# Binding the N-terminal helices of low calcium response locus protein H

A phenylalanine near the N-terminus is the landmark of this site on low calcium response locus protein H, from Vibrionaceae. Its ring sits beside leucine, isoleucine and methionine side chains, in a nonpolar patch bordered by charged residues. This account follows a 64-residue minibinder through a series of substitutions. All structures and binding outcomes here came from computation, not experiment.

Target sequence: MTTEHATTDASQFDANDLFSFLEEGGTIKMLHDVSPDTIEHIYAVGYNFFQSGKTDQAAKVFQLLCMLDHYQARFFVGLGAARQEMGEYLEAIDAYSYAALVDINDPRPPFHSAECHLKLEQLTEAESGFYSAKEMSAGKSDYADLHKRADIMLEAVRNKRSN

Starting binder: MRSREEIEAAFLAAAIAIVEELGIDEKLEEELRRNARRLLRRMGYENPDEVIEELAEAYREANR

Predicted complex (target, then binder):
Amino acid sequence: MTTEHATTDASQFDANDLFSFLEEGGTIKMLHDVSPDTIEHIYAVGYNFFQSGKTDQAAKVFQLLCMLDHYQARFFVGLGAARQEMGEYLEAIDAYSYAALVDINDPRPPFHSAECHLKLEQLTEAESGFYSAKEMSAGKSDYADLHKRADIMLEAVRNKRSN
Amino acid sequence: MRSREEIEAAFLAAAIAIVEELGIDEKLEEELRRNARRLLRRMGYENPDEVIEELAEAYREANR
């Protein structure tokens, strides 16, 4: 294998390669040695970047976290949130979609994915996501605010589609 | 279609690039580089550090 071939084939980071690799059961074994304390430190760094408006840097940190531990839905939610703030709606939807696969009971990924779909004027997909978020958050005190927001947004999208 | 090892190498290089750029954790960067060298040597590369830098630069270009 030549350096030129490796550079060409492996030099292009495809946004879907991460998700495809993880869906096929792939792991990066050499990253399994990272301590939980190190993971939490990195997460705090990403969170602080996001809260201070440095969303590009936050996205990089959350991307790193997803590679270090791809079974943590919160890292994919963080990546999606950072991408969404940057206006990268398609990329945010991809991250939220994976977050939903990791934690099927979390209403945040479908809600925020629907927000991204709405920004892209994809009303069918936005309605579906807001409906899912509303149903998944019903009766859960931790998500009472999200439930109310999902109900309002669902009604708004339905009214927009009917007119 | 990329092999599993090619995908792992690209992700390790991307992780190295992020950790280096943001200065997150020097011990983590060293461990990532050690693991990437081991992987690339197993794949048959004679100069793993050069391949790591090429892959890391490709990641930076794609994420500019």

In the starting model, the binder's first helix lay across that landmark, the target's Phe21, and ran on toward Leu64 and Lys60. The second helix met the target's Met30, and the third reached its Ala10 and Phe13. Each step was built on the best design so far and compared with it.

## The edge near Met30 and Asp33

The first step was E31N, and computed binding went down. Glu31, in the binder's second helix, had sat near the target's like-charged Asp33, which the neutral Asn31 only grazed. Removing a repulsion would ordinarily help, so the contacts did not explain the result.

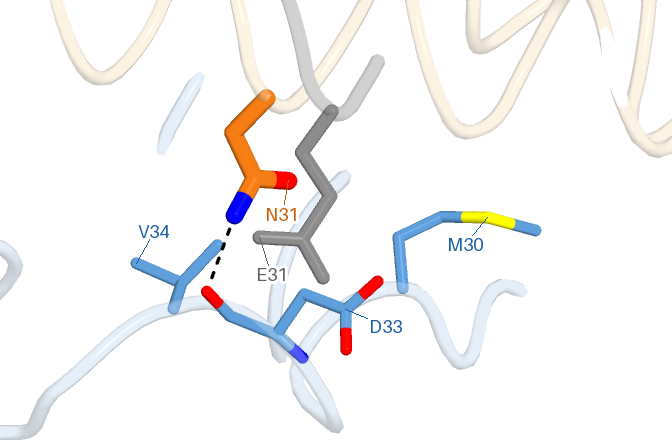
E31N beside the target's Met30, Asp33 and Val34, with the old side chain gray, the new one orange and target residues blue. In every panel, a dashed line is a polar contact in that particular model; the text counts only contacts that most of the models share.

With N35T, the prediction hardly moved. The binder's Asn35 had rested against the target's Met30 and hydrogen-bonded to its backbone, whereas Thr35 barely reached it. That bond apparently contributed little, and Asn35 stayed.

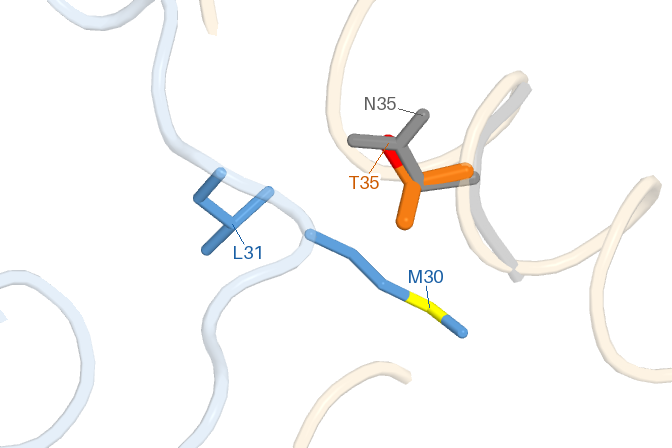
N35T near the target's Met30 and Leu31.

## From Phe21 to Lys60

E8V/F11D/Y59H came out behind in the prediction. The binder's Glu8 had leaned on the target's Phe21, its Phe11 had nestled among Phe13, Asp17, Leu18, Phe21, Ile28 and Met67, and its Tyr59 had touched Phe13 and hydrogen-bonded to Gln63. The variant could not be placed reliably. A carboxylate in a nonpolar pocket beside the target's Asp17 was a plausible liability, but no substitution was isolated.

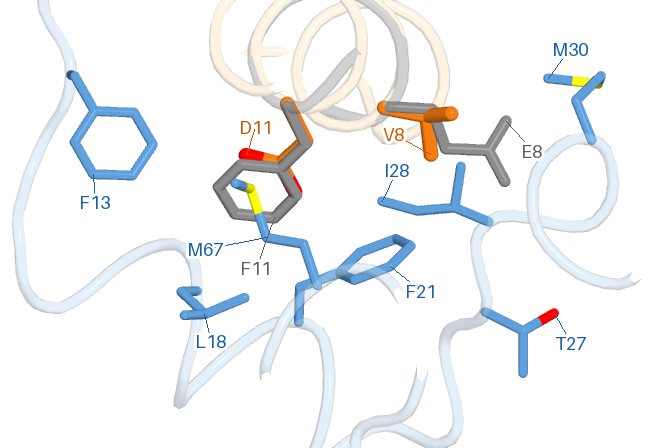
F11D and E8V, overlaid on the earlier pose, near the target's Phe13, Leu18, Phe21 and Met67.

After E21P, the modelled interaction got weaker. Glu21, late in the binder's first helix, had formed a salt bridge with the target's Lys60, and the proline variant had no dependable pose. Proline lacks both the charge and the backbone NH that a helix uses, so either loss could have mattered.

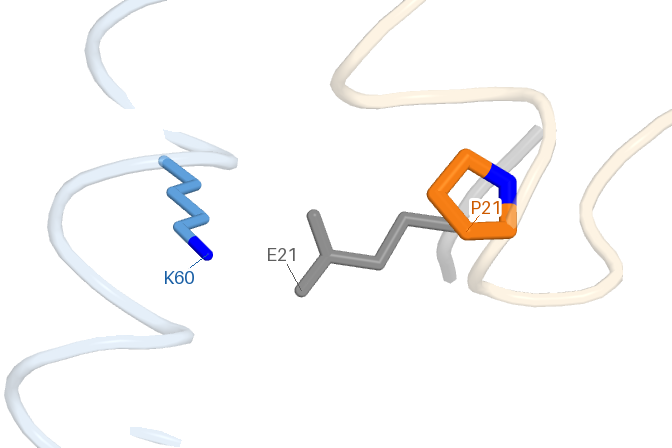
E21P, overlaid on the earlier pose, beside the target's Lys60.

R2L/E21R/E54Q was predicted to bind far worse. The binder's Arg2 had paired with the target's Asp17 and hydrogen-bonded to the Gln12 backbone, while Glu54 only skimmed the target's N-terminal tail. The variant's placement was uncertain. It removed the partners of both Asp17 and Lys60 and risked repelling the latter, though these effects could not be separated.

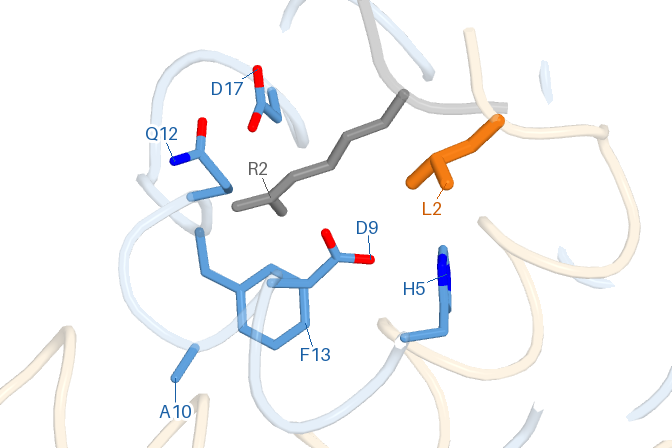
R2L near the target's Asp9, Gln12, Phe13 and Asp17.

## The nonpolar face around Met67

With A15M, computed binding went up. Ala15, midway along the binder's first helix, had scarcely reached the target's Leu64 and Met67. Met15 packed against both, and against Ile28 and Leu68, although the binder's Phe11 lost touch with Ile28. The long, flexible side chain probably filled space that alanine had left empty. This became the best design so far.

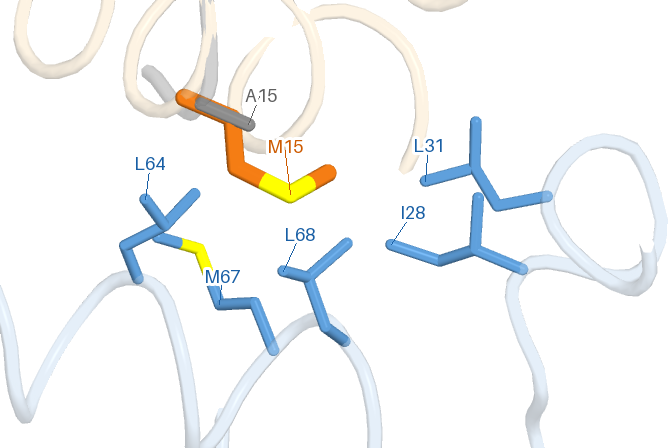
A15M among the target's Ile28, Leu64, Met67 and Leu68.

F11L left predicted binding about level. Leu11 kept the ring's contacts with the target's Phe13, Leu18 and Phe21, giving up Asp17 and Met67 but reaching Ile28. The pocket evidently did not require an aromatic residue. Phe11 was retained.

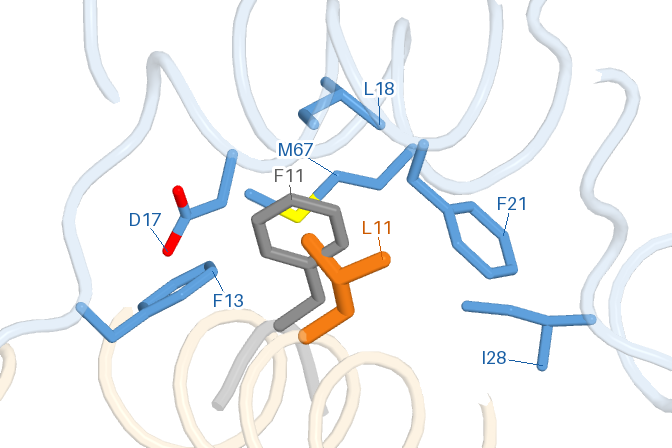
F11L among the target's Phe13, Leu18, Phe21 and Ile28.

The next step, E8K, weakened the modelled interaction. In the Met15 design, the binder's Glu8 only brushed the target's Thr27 and Ile28, while Lys8 lay against Phe21. The added packing offered no explanation for the decline.

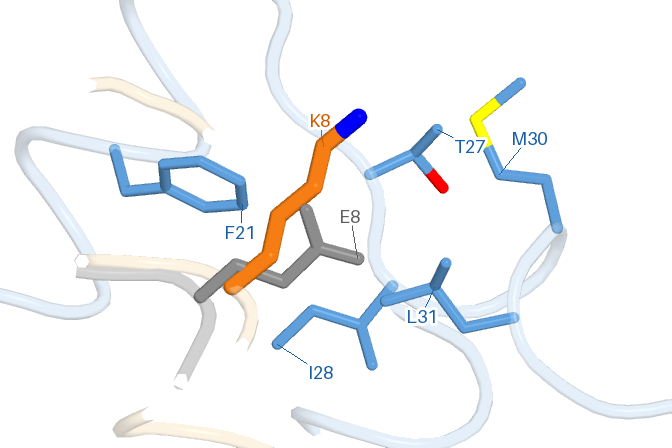
E8K near the target's Phe21, Thr27 and Ile28.

For F11I/E21R, computed binding fell sharply, and no trustworthy pose emerged. The binder's Phe11 had filled the pocket by the target's Phe21, and its Glu21 had paired with Lys60. Charge reversal was again a suspect, but isoleucine, which branches close to the backbone, might also have fitted poorly.

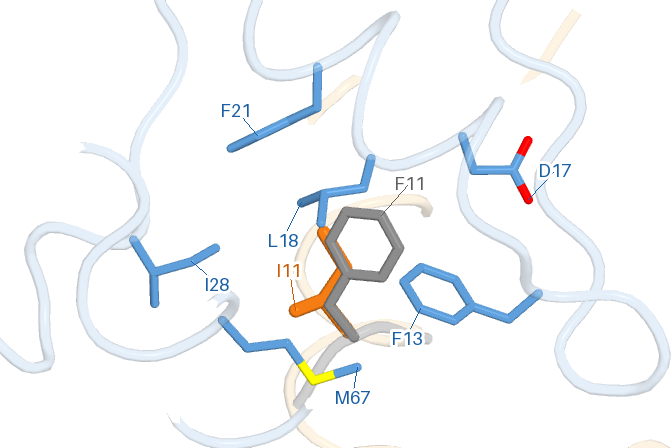
F11I among the target's Phe13, Leu18, Phe21 and Met67.

## The flanking helices and the Leu64 region

E31W was predicted to bind worse. Where the binder's Glu31 had faced the target's Asp33, tryptophan spread over Met30, Leu31 and Val34. As with asparagine, an apparently sensible replacement fell behind, for reasons the contacts did not reveal.

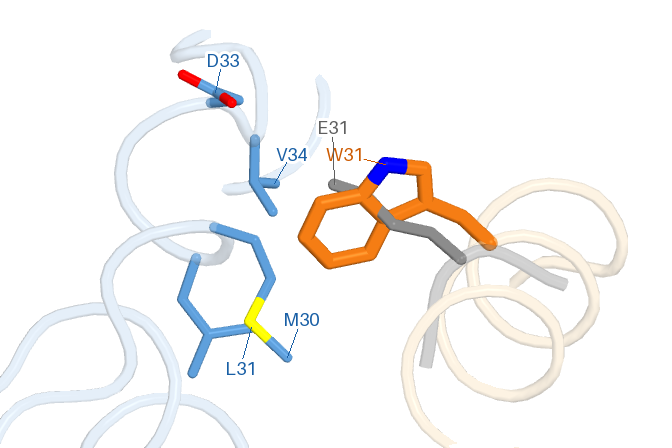
E31W beside the target's Met30, Leu31, Asp33 and Val34.

With E8L/A58P, the modelled interaction got much weaker. The binder's Glu8 had been only lightly engaged, and Ala58 had rested on the target's Ala10. No convincing pose was found. Proline could have distorted the binder's third helix, although Leu8 could not be cleared of blame.

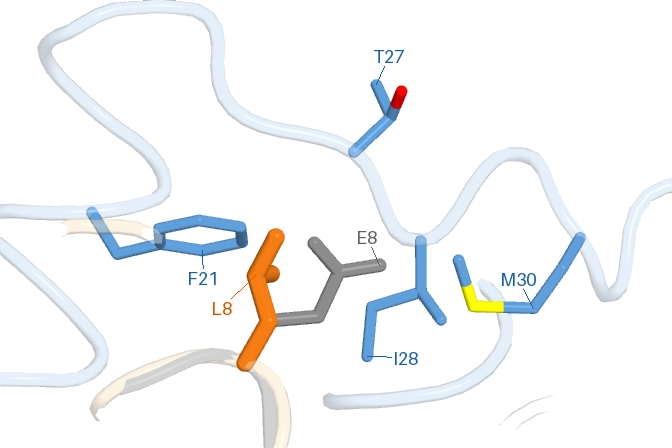
E8L, overlaid on the earlier pose, near the target's Phe21, Thr27 and Ile28.

I24L/A58R came out ahead in the prediction. In the loop after the binder's first helix, Ile24 had packed on the target's Ile42, whereas Leu24 lightly touched His41, Ile42, Val45 and Leu64. Arg58 traded the target's Ala10 for a glancing contact with Ser11. The binder's Asp25 also settled against Thr38, while its Ile7 left Phe21. These contacts gave no clear reason for the gain, and both substitutions were carried forward.

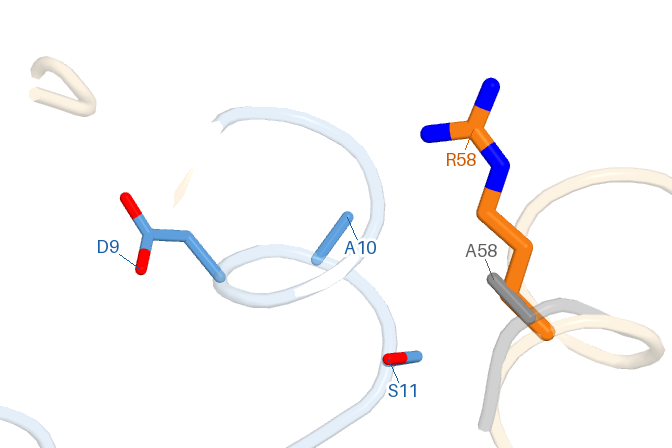
A58R near the target's Asp9, Ala10 and Ser11.

M15L sent computed binding steeply down. The binder's Met15 had been lodged against the target's Leu64, Met67 and Leu68, and the leucine variant had no reliable placement. Together with the alanine result, this suggested that the pocket needed methionine's reach and unbranched shape as well as hydrophobicity.

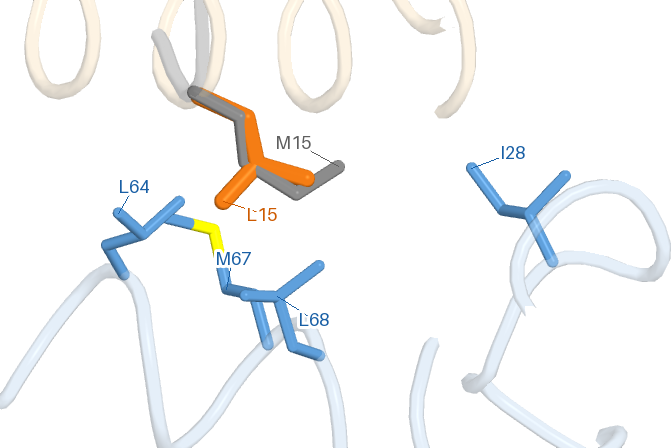
M15L, overlaid on the earlier pose, among the target's Ile28, Leu64, Met67 and Leu68.

L24N/R58M fell far behind in the prediction. Asn24 kept no consistent contact with the target, while Met58 moved from the target's Ser11 onto Ala10. The binder shifted, and its Arg2 and Phe11 both parted from the target's Asp17. A polar residue at position 24 may have loosened the loop from its nonpolar surroundings, but neither change was tested alone.

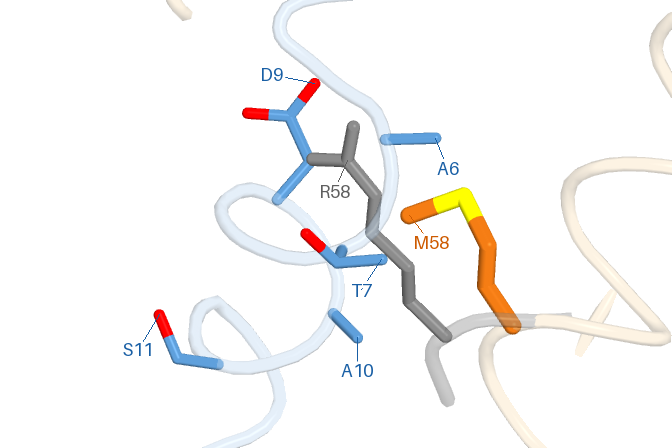
R58M near the target's Thr7, Asp9, Ala10 and Ser11.

## The charged borders

Under E21F, the modelled interaction weakened. The binder's new phenylalanine lost the salt bridge to the target's Lys60 and found no lasting contact in exchange. Every variant lacking Glu21 had fallen behind, which pointed to that charge pair as useful.

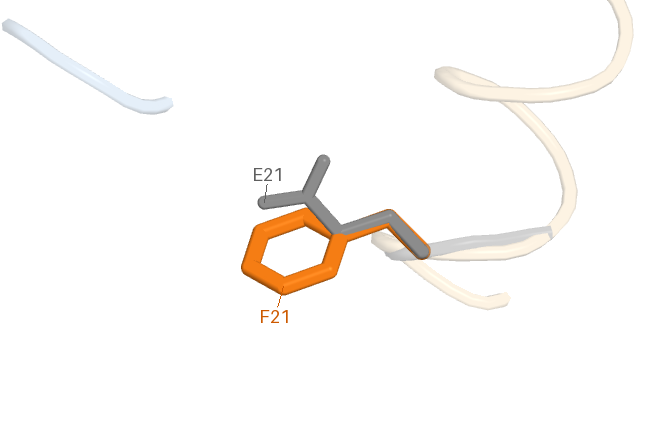
E21F, with the old binder overlaid on the new pose and no target residue close enough to draw.

I7R/F11H/R58G was predicted to bind better. The binder's Ile7 had merely grazed the target's Asp17, but Arg7 formed salt bridges with Asp17 and Glu24 and lay against Phe21. His11 gave up Phe13, kept the packing on Leu18, Phe21 and Met67, and hydrogen-bonded to Asp17. Gly58 barely met the target's Ala10. Meanwhile, the binder's Arg2 lost its bridge to Asp17, and Tyr59 its bond to Gln63. Serving both the pocket and its acidic border plausibly helped, though credit belonged to the whole set, which was carried forward.

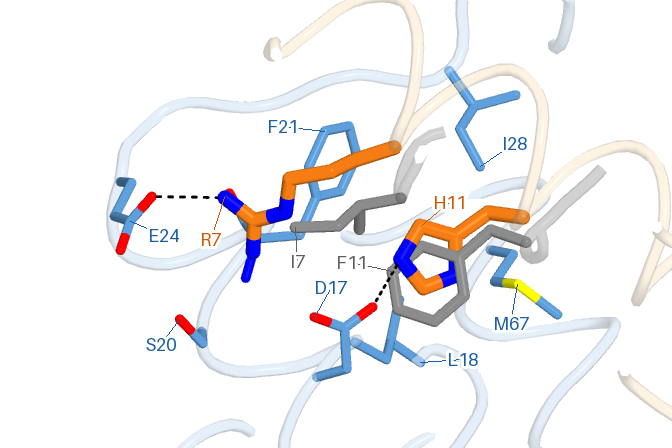
F11H and I7R near the target's Asp17, Leu18, Phe21, Glu24 and Met67.

E31K/E54R made little difference to computed binding. Lys31 replaced the like-charge encounter with packing on the target's Asp33 and a hydrogen bond to its backbone. At binder position 54, a faint contact moved from the target's Thr7 to Thr8. The better charge match brought no net gain in this pairing, and neither substitution was kept.

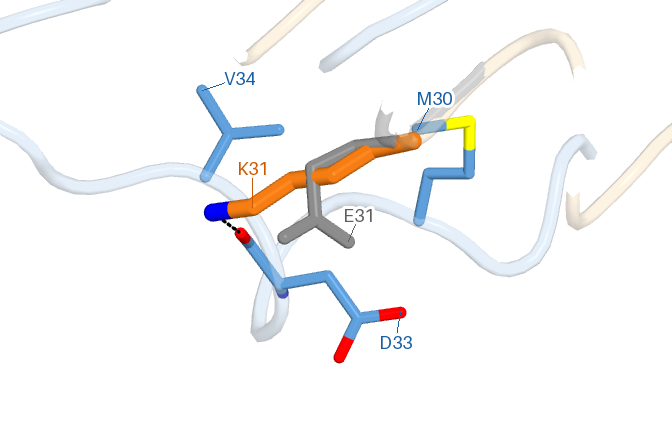
E31K beside the target's Met30, Asp33 and Val34.

## The whole interface

The best design overall carried I7R/F11H/A15M/I24L/A58G relative to the start. It was predicted to bind far better than the starting binder, with a confidently modelled interface.

Final binder: MRSREEREAAHLAAMIAIVEELGLDEKLEEELRRNARRLLRRMGYENPDEVIEELAEGYREANR

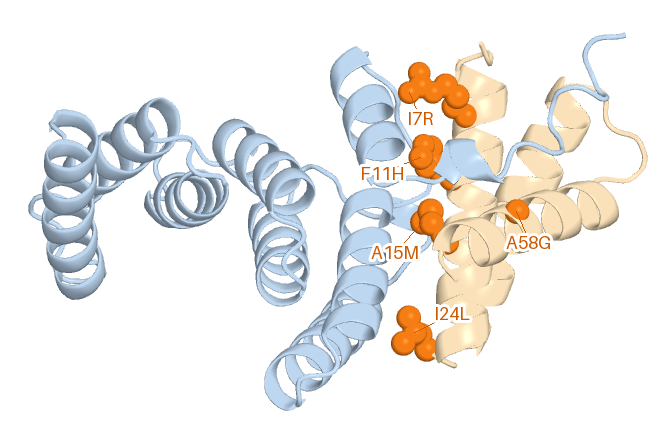
The final complex, with the target pale blue, the binder pale orange and side chains that differ from the start shown as orange spheres.

The predictions favored an interface carried by the binder's first helix. Position 15 wanted a long, flexible, nonpolar side chain, specifically methionine, against the target's Leu64, Met67 and Leu68. Position 21 wanted glutamate opposite Lys60. Position 11 accepted phenylalanine or leucine by Leu18 and Phe21, and the best combination placed histidine there and arginine at position 7 to engage the target's Asp17 and Glu24. On less direct evidence, position 24 suited a nonpolar residue.

The predictions argued against alanine or leucine at binder position 15, losing the acid at 21, lysine at 8 and proline within the helices. They also gave no reason to replace the binder's Glu31, despite its closeness to the target's Asp33.